The target is an ArsR family transcriptional regulator from an unclassified Methylobacterium.

Target sequence: MHKLAPSSLSRLRTLAATGPRFYQISVYMRRLETLGLVVGTGRARPAEDSAEYEITASGRQELIERYGAS

Starting antibody Fv, numbered sequentially along each chain: VH: EVQLQQSGPGLVKPSQTLSLTCAISGDSVSSSSSRWNWIRQSPSRGLEWLGRTGYSSKWRNDYAVSVKSRITINPDTSKNQFSLQLNSVTPEDTAVYYCARAGLVDRGDIVYPRLDVWGQGTMVTVSS VL: QAVVTQPASVSGSPGQSITISCTGTSSYNIDDQPISWYQQHPGKAPKLIIYENSKRPSGISYRFSGSKSGNTASLTISGLQAEDEANYYCSSVGLFVSFGGGTKVTVL

This is the structural model for those sequences.
């Protein structure tokens, strides 16, 4: 289980709930991407400094370990 | 106003498949702002979430670990319904089964699901 | 089974305030999770009364309030009335949905 800021964790939960979603490129999204919990889809909105992300299998496993079965 | 109407048999024999249907009015099963859940309730286990289906850019199903090997939830866009199939049932599957909508309240960067509409419930007894 | 803990029962007299706790475990922390509360009368489906820790859906009495501090969420019912006699469940919603064991509220 990784150490995640609340803002990173709530975005991870949101992506699990909604599917792919645009976010501003930020320290929170870069942290999730570095850990392999999200991945860019390849779409971007440069005028908004945003990219589209989606949750990975590792990202879903992180949520399972935190909030799933025990 | 969103309403959920359940249907299906209340008695199922052990080893058979439990099948229930939830009909939706006032919303679409394919709405990107809604997710469609099954929950059950028994005296021994209380309220237990079983799984959900939903559409965004594609259909995605999520199932509770405890039933993952036996459960299927299917949307039916033509009838605006979604179903539950639970295979190989035992008496421990006896419960009241509920369908429920999870509304996705969009607050900019964060979405928090909430189970804001529930079906009436279906008592299912698994007995010889 | 339960990853959050609620007292089995709470009672109060009409007009009093009562509080129901919902506490995560050492291995299941709810500090970062939005908590919902559901009311269930006998023979009826659960009804959402609090979401996102403290928000009330339209049509829910202001007598119901919710809060969360650290690993504990609380539901408070003020001005207790006979119709508040029901079971109350806390819930965390994310990839999976978890429910507490429920608290039976009795109005004396």

All structures and rankings here reflect how a prediction model sees the interface, and none comes from an experiment.

## Variant 1

The mutations are heavy S56P (CDR-H2), heavy V111L (CDR-H3) and light P34I (CDR-L1). S56 hydrogen-bonds to the backbone of target T18, V111 lies against target T14 and T18, and P34 has no lasting contact. The variant ranks far lower than its parent, the starting design, and cannot be placed reliably. Proline removes the serine hydroxyl and restricts the loop, which may contribute.

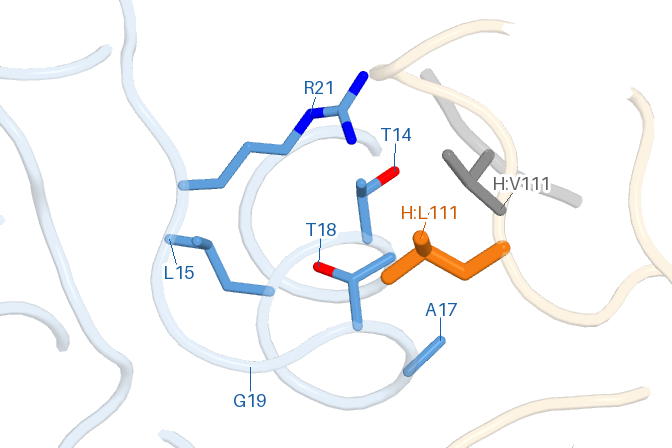
Heavy V111L near target T14 and T18, overlaid on the parent's pose, with the old side chain gray, the new one orange and the target blue. In every panel, a dashed line is a polar contact in that particular model; only those that persist from model to model count as bonds in the text.

## Variant 2

Heavy A102L, L104E and P113I all fall in CDR-H3. Of the old residues, only L104 reaches the target, grazing A17. This combination ranks far higher and becomes the parent.

The pose shifts. Heavy E104 forms a salt bridge with target R21, while heavy L102 and I113 brush target A17. Heavy R52 gains a hydrogen bond to the target A16 backbone, and heavy D62 loses its bridge to target R60. Pairing an acid with R21 plausibly helps, though the mutations share the credit.

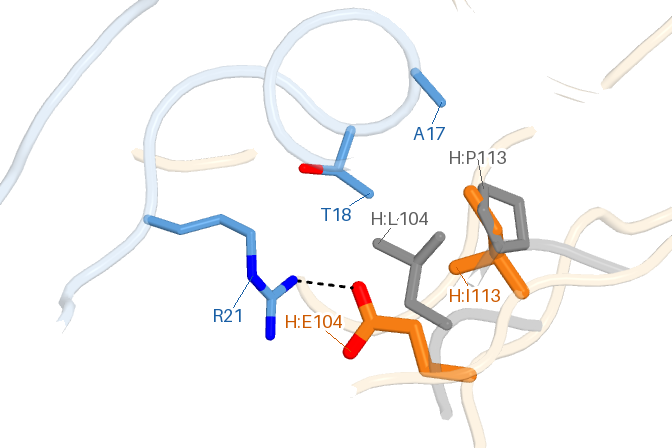
Heavy L104E and P113I near target A17, T18 and R21, with the old binder laid onto the new pose.

## Variant 3

Heavy S56N changes a serine now hydrogen-bonded to the target P20 backbone, and heavy L102R replaces the leucine beside target A17. The result ranks far lower, with no dependable pose. A long, charged arginine may fit poorly next to that alanine.

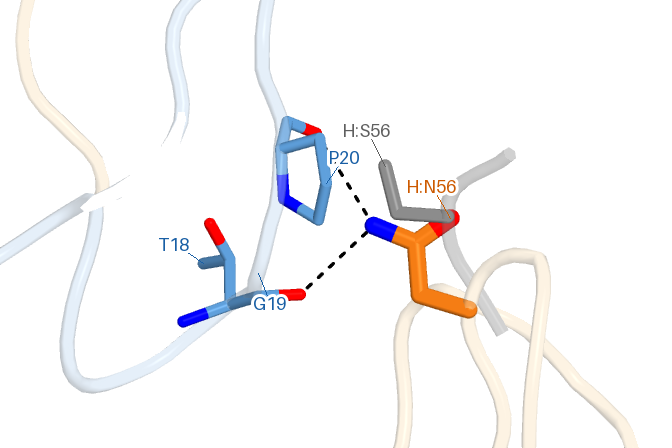
Heavy S56N beside target T18, G19 and P20.

## Variant 4

Heavy V111I is paired with light Y28N in CDR-L1. V111 now rests against target R21, and Y28 against target Y67. The pair ranks higher, and both mutations carry forward. Each new residue keeps the same partner, so the contacts do not explain the gain.

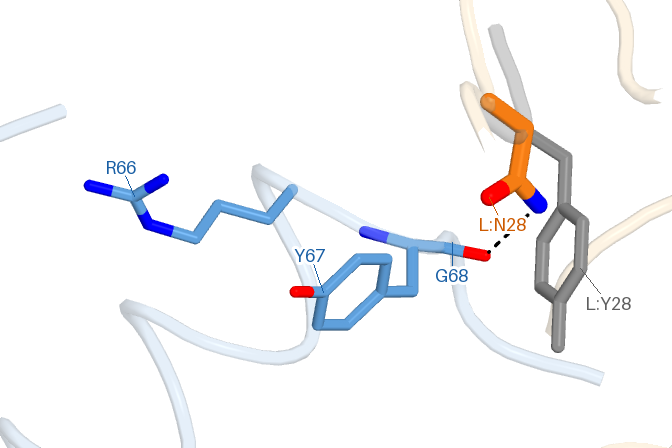
Light Y28N beside target R66, Y67 and G68.

## Variant 5

Heavy R52G and R60I in CDR-H2 accompany light L95Y in CDR-L3. Heavy R52 hydrogen-bonds to the backbone of target A16 and A17, heavy R60 sits near the like-charged target R60, and light L95 nestles against target A16, R60 and I64. The ranking falls far lower.

The antibody adopts a different pose, with light Y95 on target I25, S26, V27 and R30, heavy I60 on target R30, and heavy G52 disengaged. Losing the arginine's bonds and enlarging the leucine probably disfavor the parent's placement.

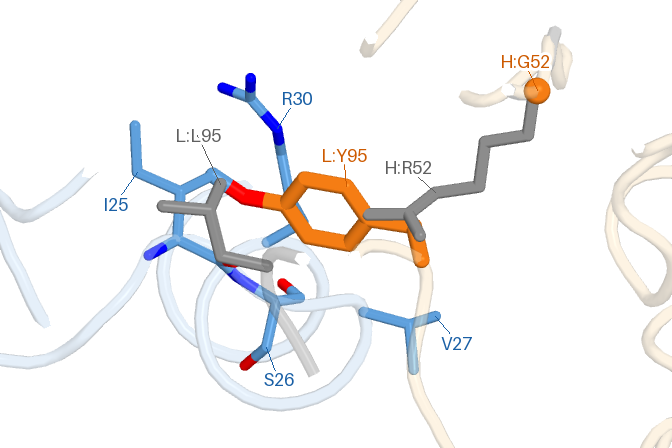
Light L95Y and heavy R52G with target I25, S26, V27 and R30, the old binder laid onto the new pose.

## Variant 6

Heavy E104Y, V105I and Y112E alter CDR-H3. E104 pairs with target R21, while the other two have no stable partner. This variant ranks far lower and finds no convincing placement. Tyrosine cannot supply the negative charge, a likely cost.

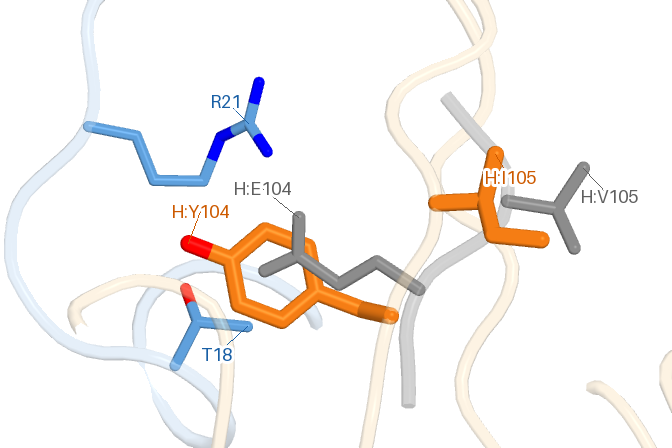
Heavy E104Y and V105I near target T18 and R21.

## Variant 7

Light S27R, N28Y and D31G alter CDR-L1. S27 grazes target R66, N28 contacts target Y67, and D31 has no regular partner. Together they rank higher, giving a new parent.

The restored light Y28 spreads across target R66, Y67 and G68, while light R27 only brushes R66 and light G31 stays uninvolved. Broader aromatic contact may help in this altered loop, although variant 4 improved while losing the same tyrosine.

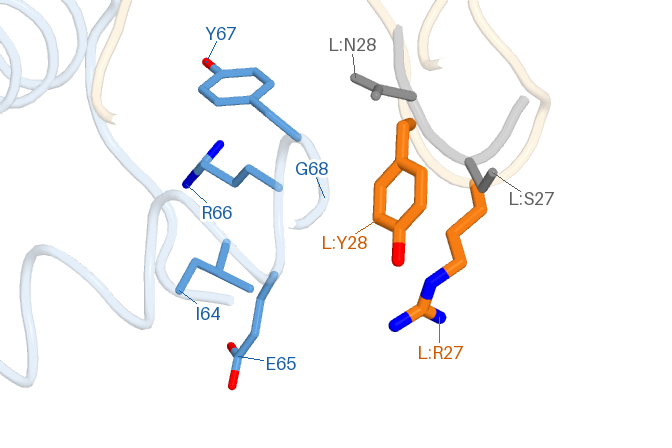
Light N28Y and S27R beside target I64 through G68.

## Variant 8

Heavy L102I and E104L come with light Y28N. The old residues respectively skim target A17, pair with target R21 and cover target R66 through G68. The variant ranks far lower, and its pose is uncertain. Giving up both the salt bridge and the aromatic ring may be responsible.

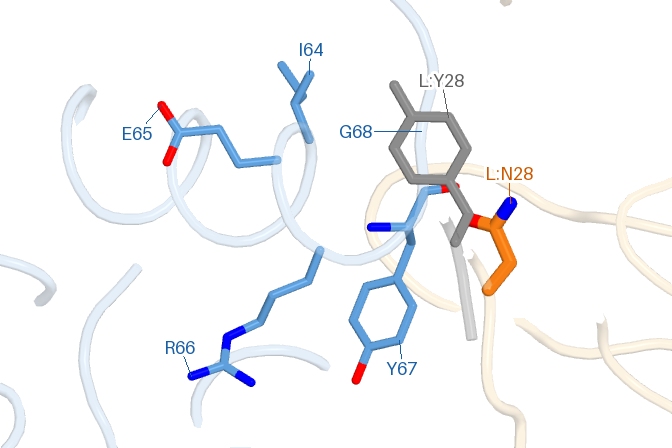
Light Y28N beside target I64 through G68.

## Variant 9

Heavy L102A and E104L restore the starting residues at the positions facing target A17 and R21. This ranks far lower, without a trustworthy pose. With the light chain untouched, the loss traces to this pair, plausibly through the missing charge.

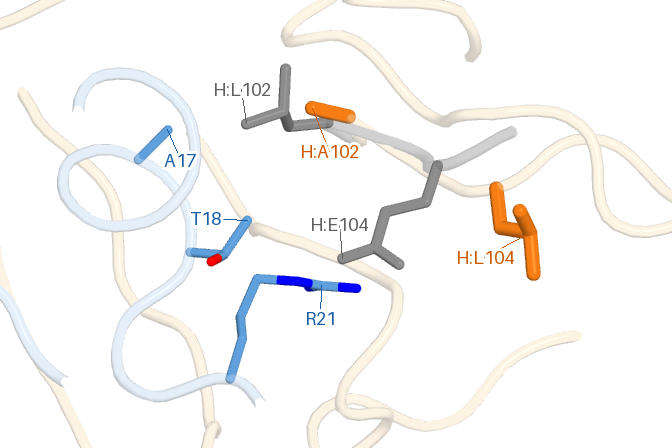
Heavy E104L and L102A near target A17, T18 and R21, overlaid on the parent's pose.

## Variant 10

Heavy S57K and K58R in CDR-H2 join light Y28N. S57 hydrogen-bonds to target E52, K58 lies on target P20 and bridges to target E54, and Y28 covers target R66 through G68. The design ranks far lower and has no settled placement. Positive charge should suit these glutamates, so side-chain shape or the lost tyrosine may matter more.

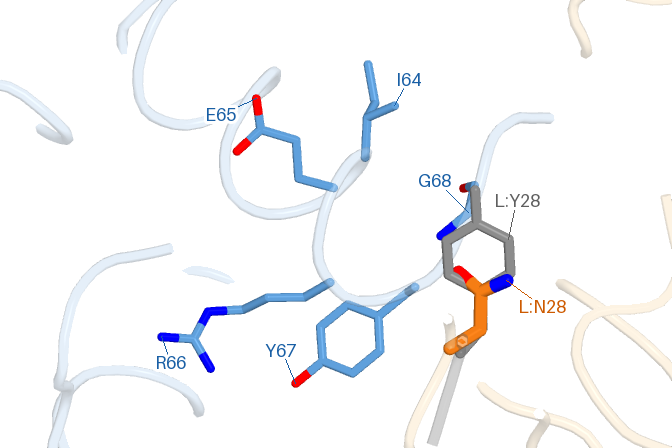
Light Y28N with target R66, Y67 and G68.

## Variant 11

The mutations are heavy S56N, heavy D109N (CDR-H3) and light G94P (CDR-L3). S56 bonds to the target P20 backbone, D109 grazes target R11 and Q24, and G94 skims target R13, A16 and A17. They rank far lower than the parent.

Heavy N56 bonds to the backbone of target T18 and P20, heavy N109 still brushes target R11, and light P94 meets target Y67. However, heavy R52 loses its bonds to target A16 and A17, which may outweigh the additions.

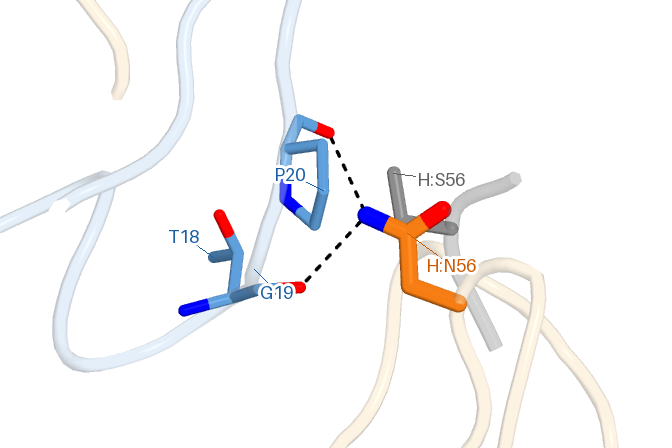
Heavy S56N with target T18, G19 and P20.

## Variant 12

Heavy R35K (CDR-H1) is combined with light D32R (CDR-L1). R35 hydrogen-bonds to the target T18 backbone. D32 touches target L9, bonds to target Y67 and uses its own backbone to bond to target R13. The outcome is a far lower ranking.

Heavy K35 still touches target T18 but loses the hydrogen bond. Light R32 keeps target L9 and R13, yet leaves Y67 for L4 and P6. The lost bonds probably matter, and lysine shows that matching charge need not preserve arginine's interactions.

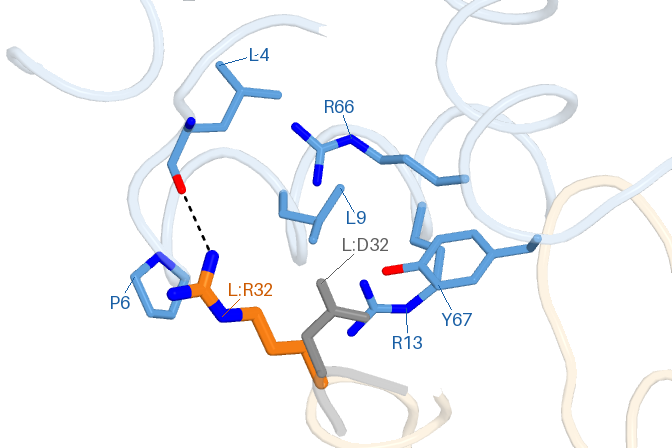
Light D32R among target L4, P6, L9, R13 and Y67.

## Variant 13

Heavy I113K accompanies light Y28N and V93I (CDR-L3). I113 and V93 both lightly touch target A17, and Y28 lies along target R66 through G68. The variant ranks far lower, and no reliable pose emerges. Added charge or bulk near A17 could be costly, as could losing the ring.

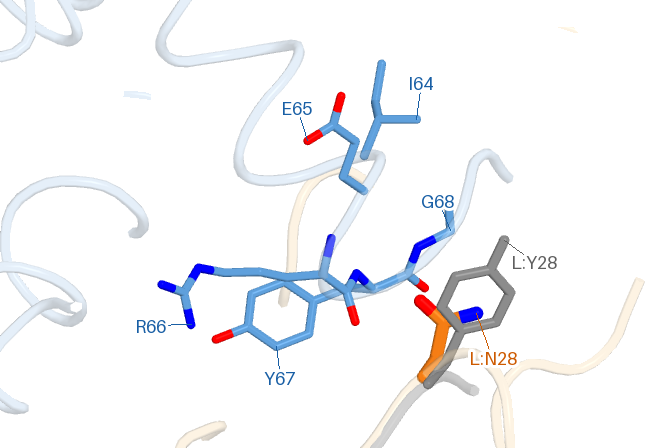
Light Y28N near target I64 through G68, overlaid on the parent's pose.

## Variant 14

Heavy S57T and K58A come with light R27L. S57 bonds to target E52, K58 engages target P20 and E54, and R27 grazes target R66. This set ranks far lower, leaving the placement unresolved. Threonine keeps a hydroxyl, but alanine cannot form a salt bridge, making K58A a reasonable suspect.

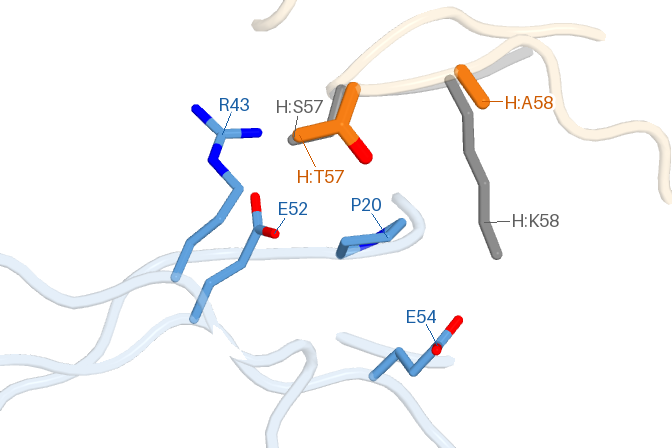
Heavy S57T and K58A near target P20, E52 and E54, overlaid on the parent's pose.

## Variant 15

Heavy S57E replaces the hydroxyl bonded to target E52, and light Y28N removes the ring over target R66 through G68. The pair ranks far lower.

Heavy E57 gains a salt bridge to target R43 but sits near the like-charged target E52, and heavy K58 loses target P20 and E54. Light N28 only skims its patch. The new bridge apparently cannot repay these losses.

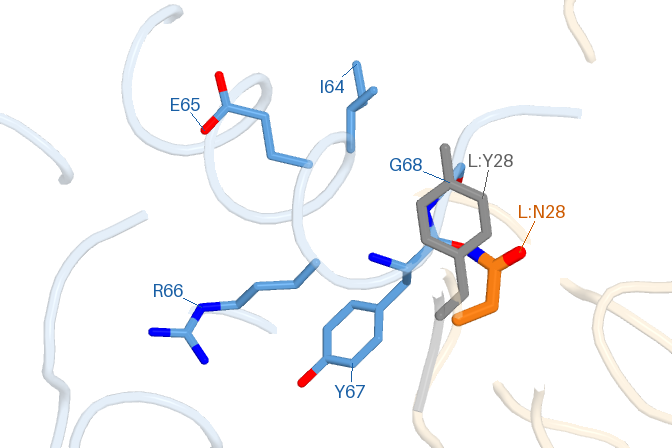
Light Y28N next to target R66, Y67 and G68.

## Variant 16

Heavy L102A, E104L and I111V restore starting residues in CDR-H3, where L102 brushes target A17 and both E104 and I111 engage target R21. The variant ranks lower, so the parent stays.

Starting contacts return: heavy V111 lies on target T14 and T18, and heavy D62 bridges to target R60. Heavy A102 loses contact and heavy L104 grazes target T18. Only valine at heavy 111 separates this from variant 9, so it seems to soften the loss by permitting the earlier arrangement.

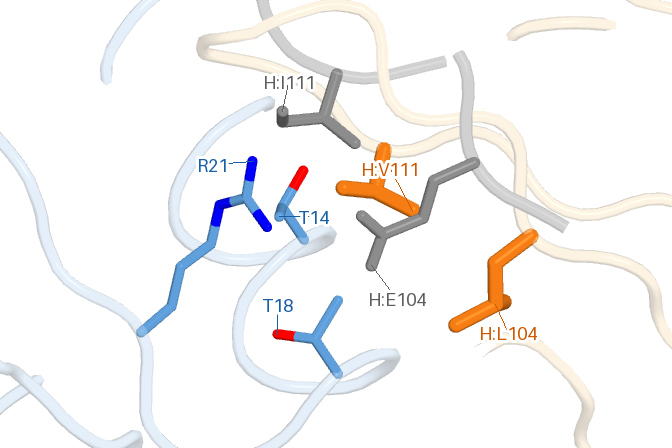
Heavy I111V and E104L near target T14, T18 and R21.

## What the predictions favor

The best design is variant 7, which ranks far higher than the start and has a confidently predicted interface. It carries heavy A102L, L104E, V111I and P113I, with light S27R and D31G.

Final sequence: VH: EVQLQQSGPGLVKPSQTLSLTCAISGDSVSSSSSRWNWIRQSPSRGLEWLGRTGYSSKWRNDYAVSVKSRITINPDTSKNQFSLQLNSVTPEDTAVYYCARLGEVDRGDIIYIRLDVWGQGTMVTVSS VL: QAVVTQPASVSGSPGQSITISCTGTSRYNIGDQPISWYQQHPGKAPKLIIYENSKRPSGISYRFSGSKSGNTASLTISGLQAEDEANYYCSSVGLFVSFGGGTKVTVL

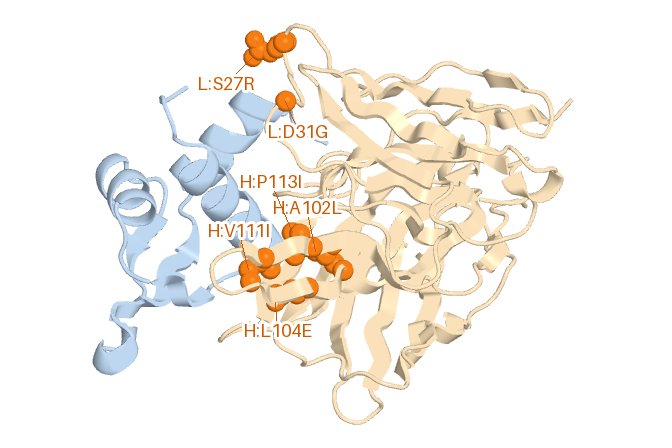
The final complex, target pale blue and binder pale orange, with side chains that differ from the start as orange spheres.

Because the mutations come in groups, individual preferences are inferences. On the heavy chain, the predictions favor an acid at 104 and a branched hydrophobic residue at 111, both facing target R21. Arginines at 35 and 52 bond to the target backbone from A16 to T18. Serines at 56 and 57 and lysine at 58 suit target P20, E52 and E54.

On the light chain, hydrophobic L95 and F96 cover target I64, while Y28, D32 and Q33 surround target Y67. The evidence for tyrosine at 28 depends on context.

The predictions argue against removing the acid at heavy 104, putting positive charge at heavy 102 or 113 beside target A17, placing an acid next to target E52, or trading established hydrogen bonds for new contacts elsewhere.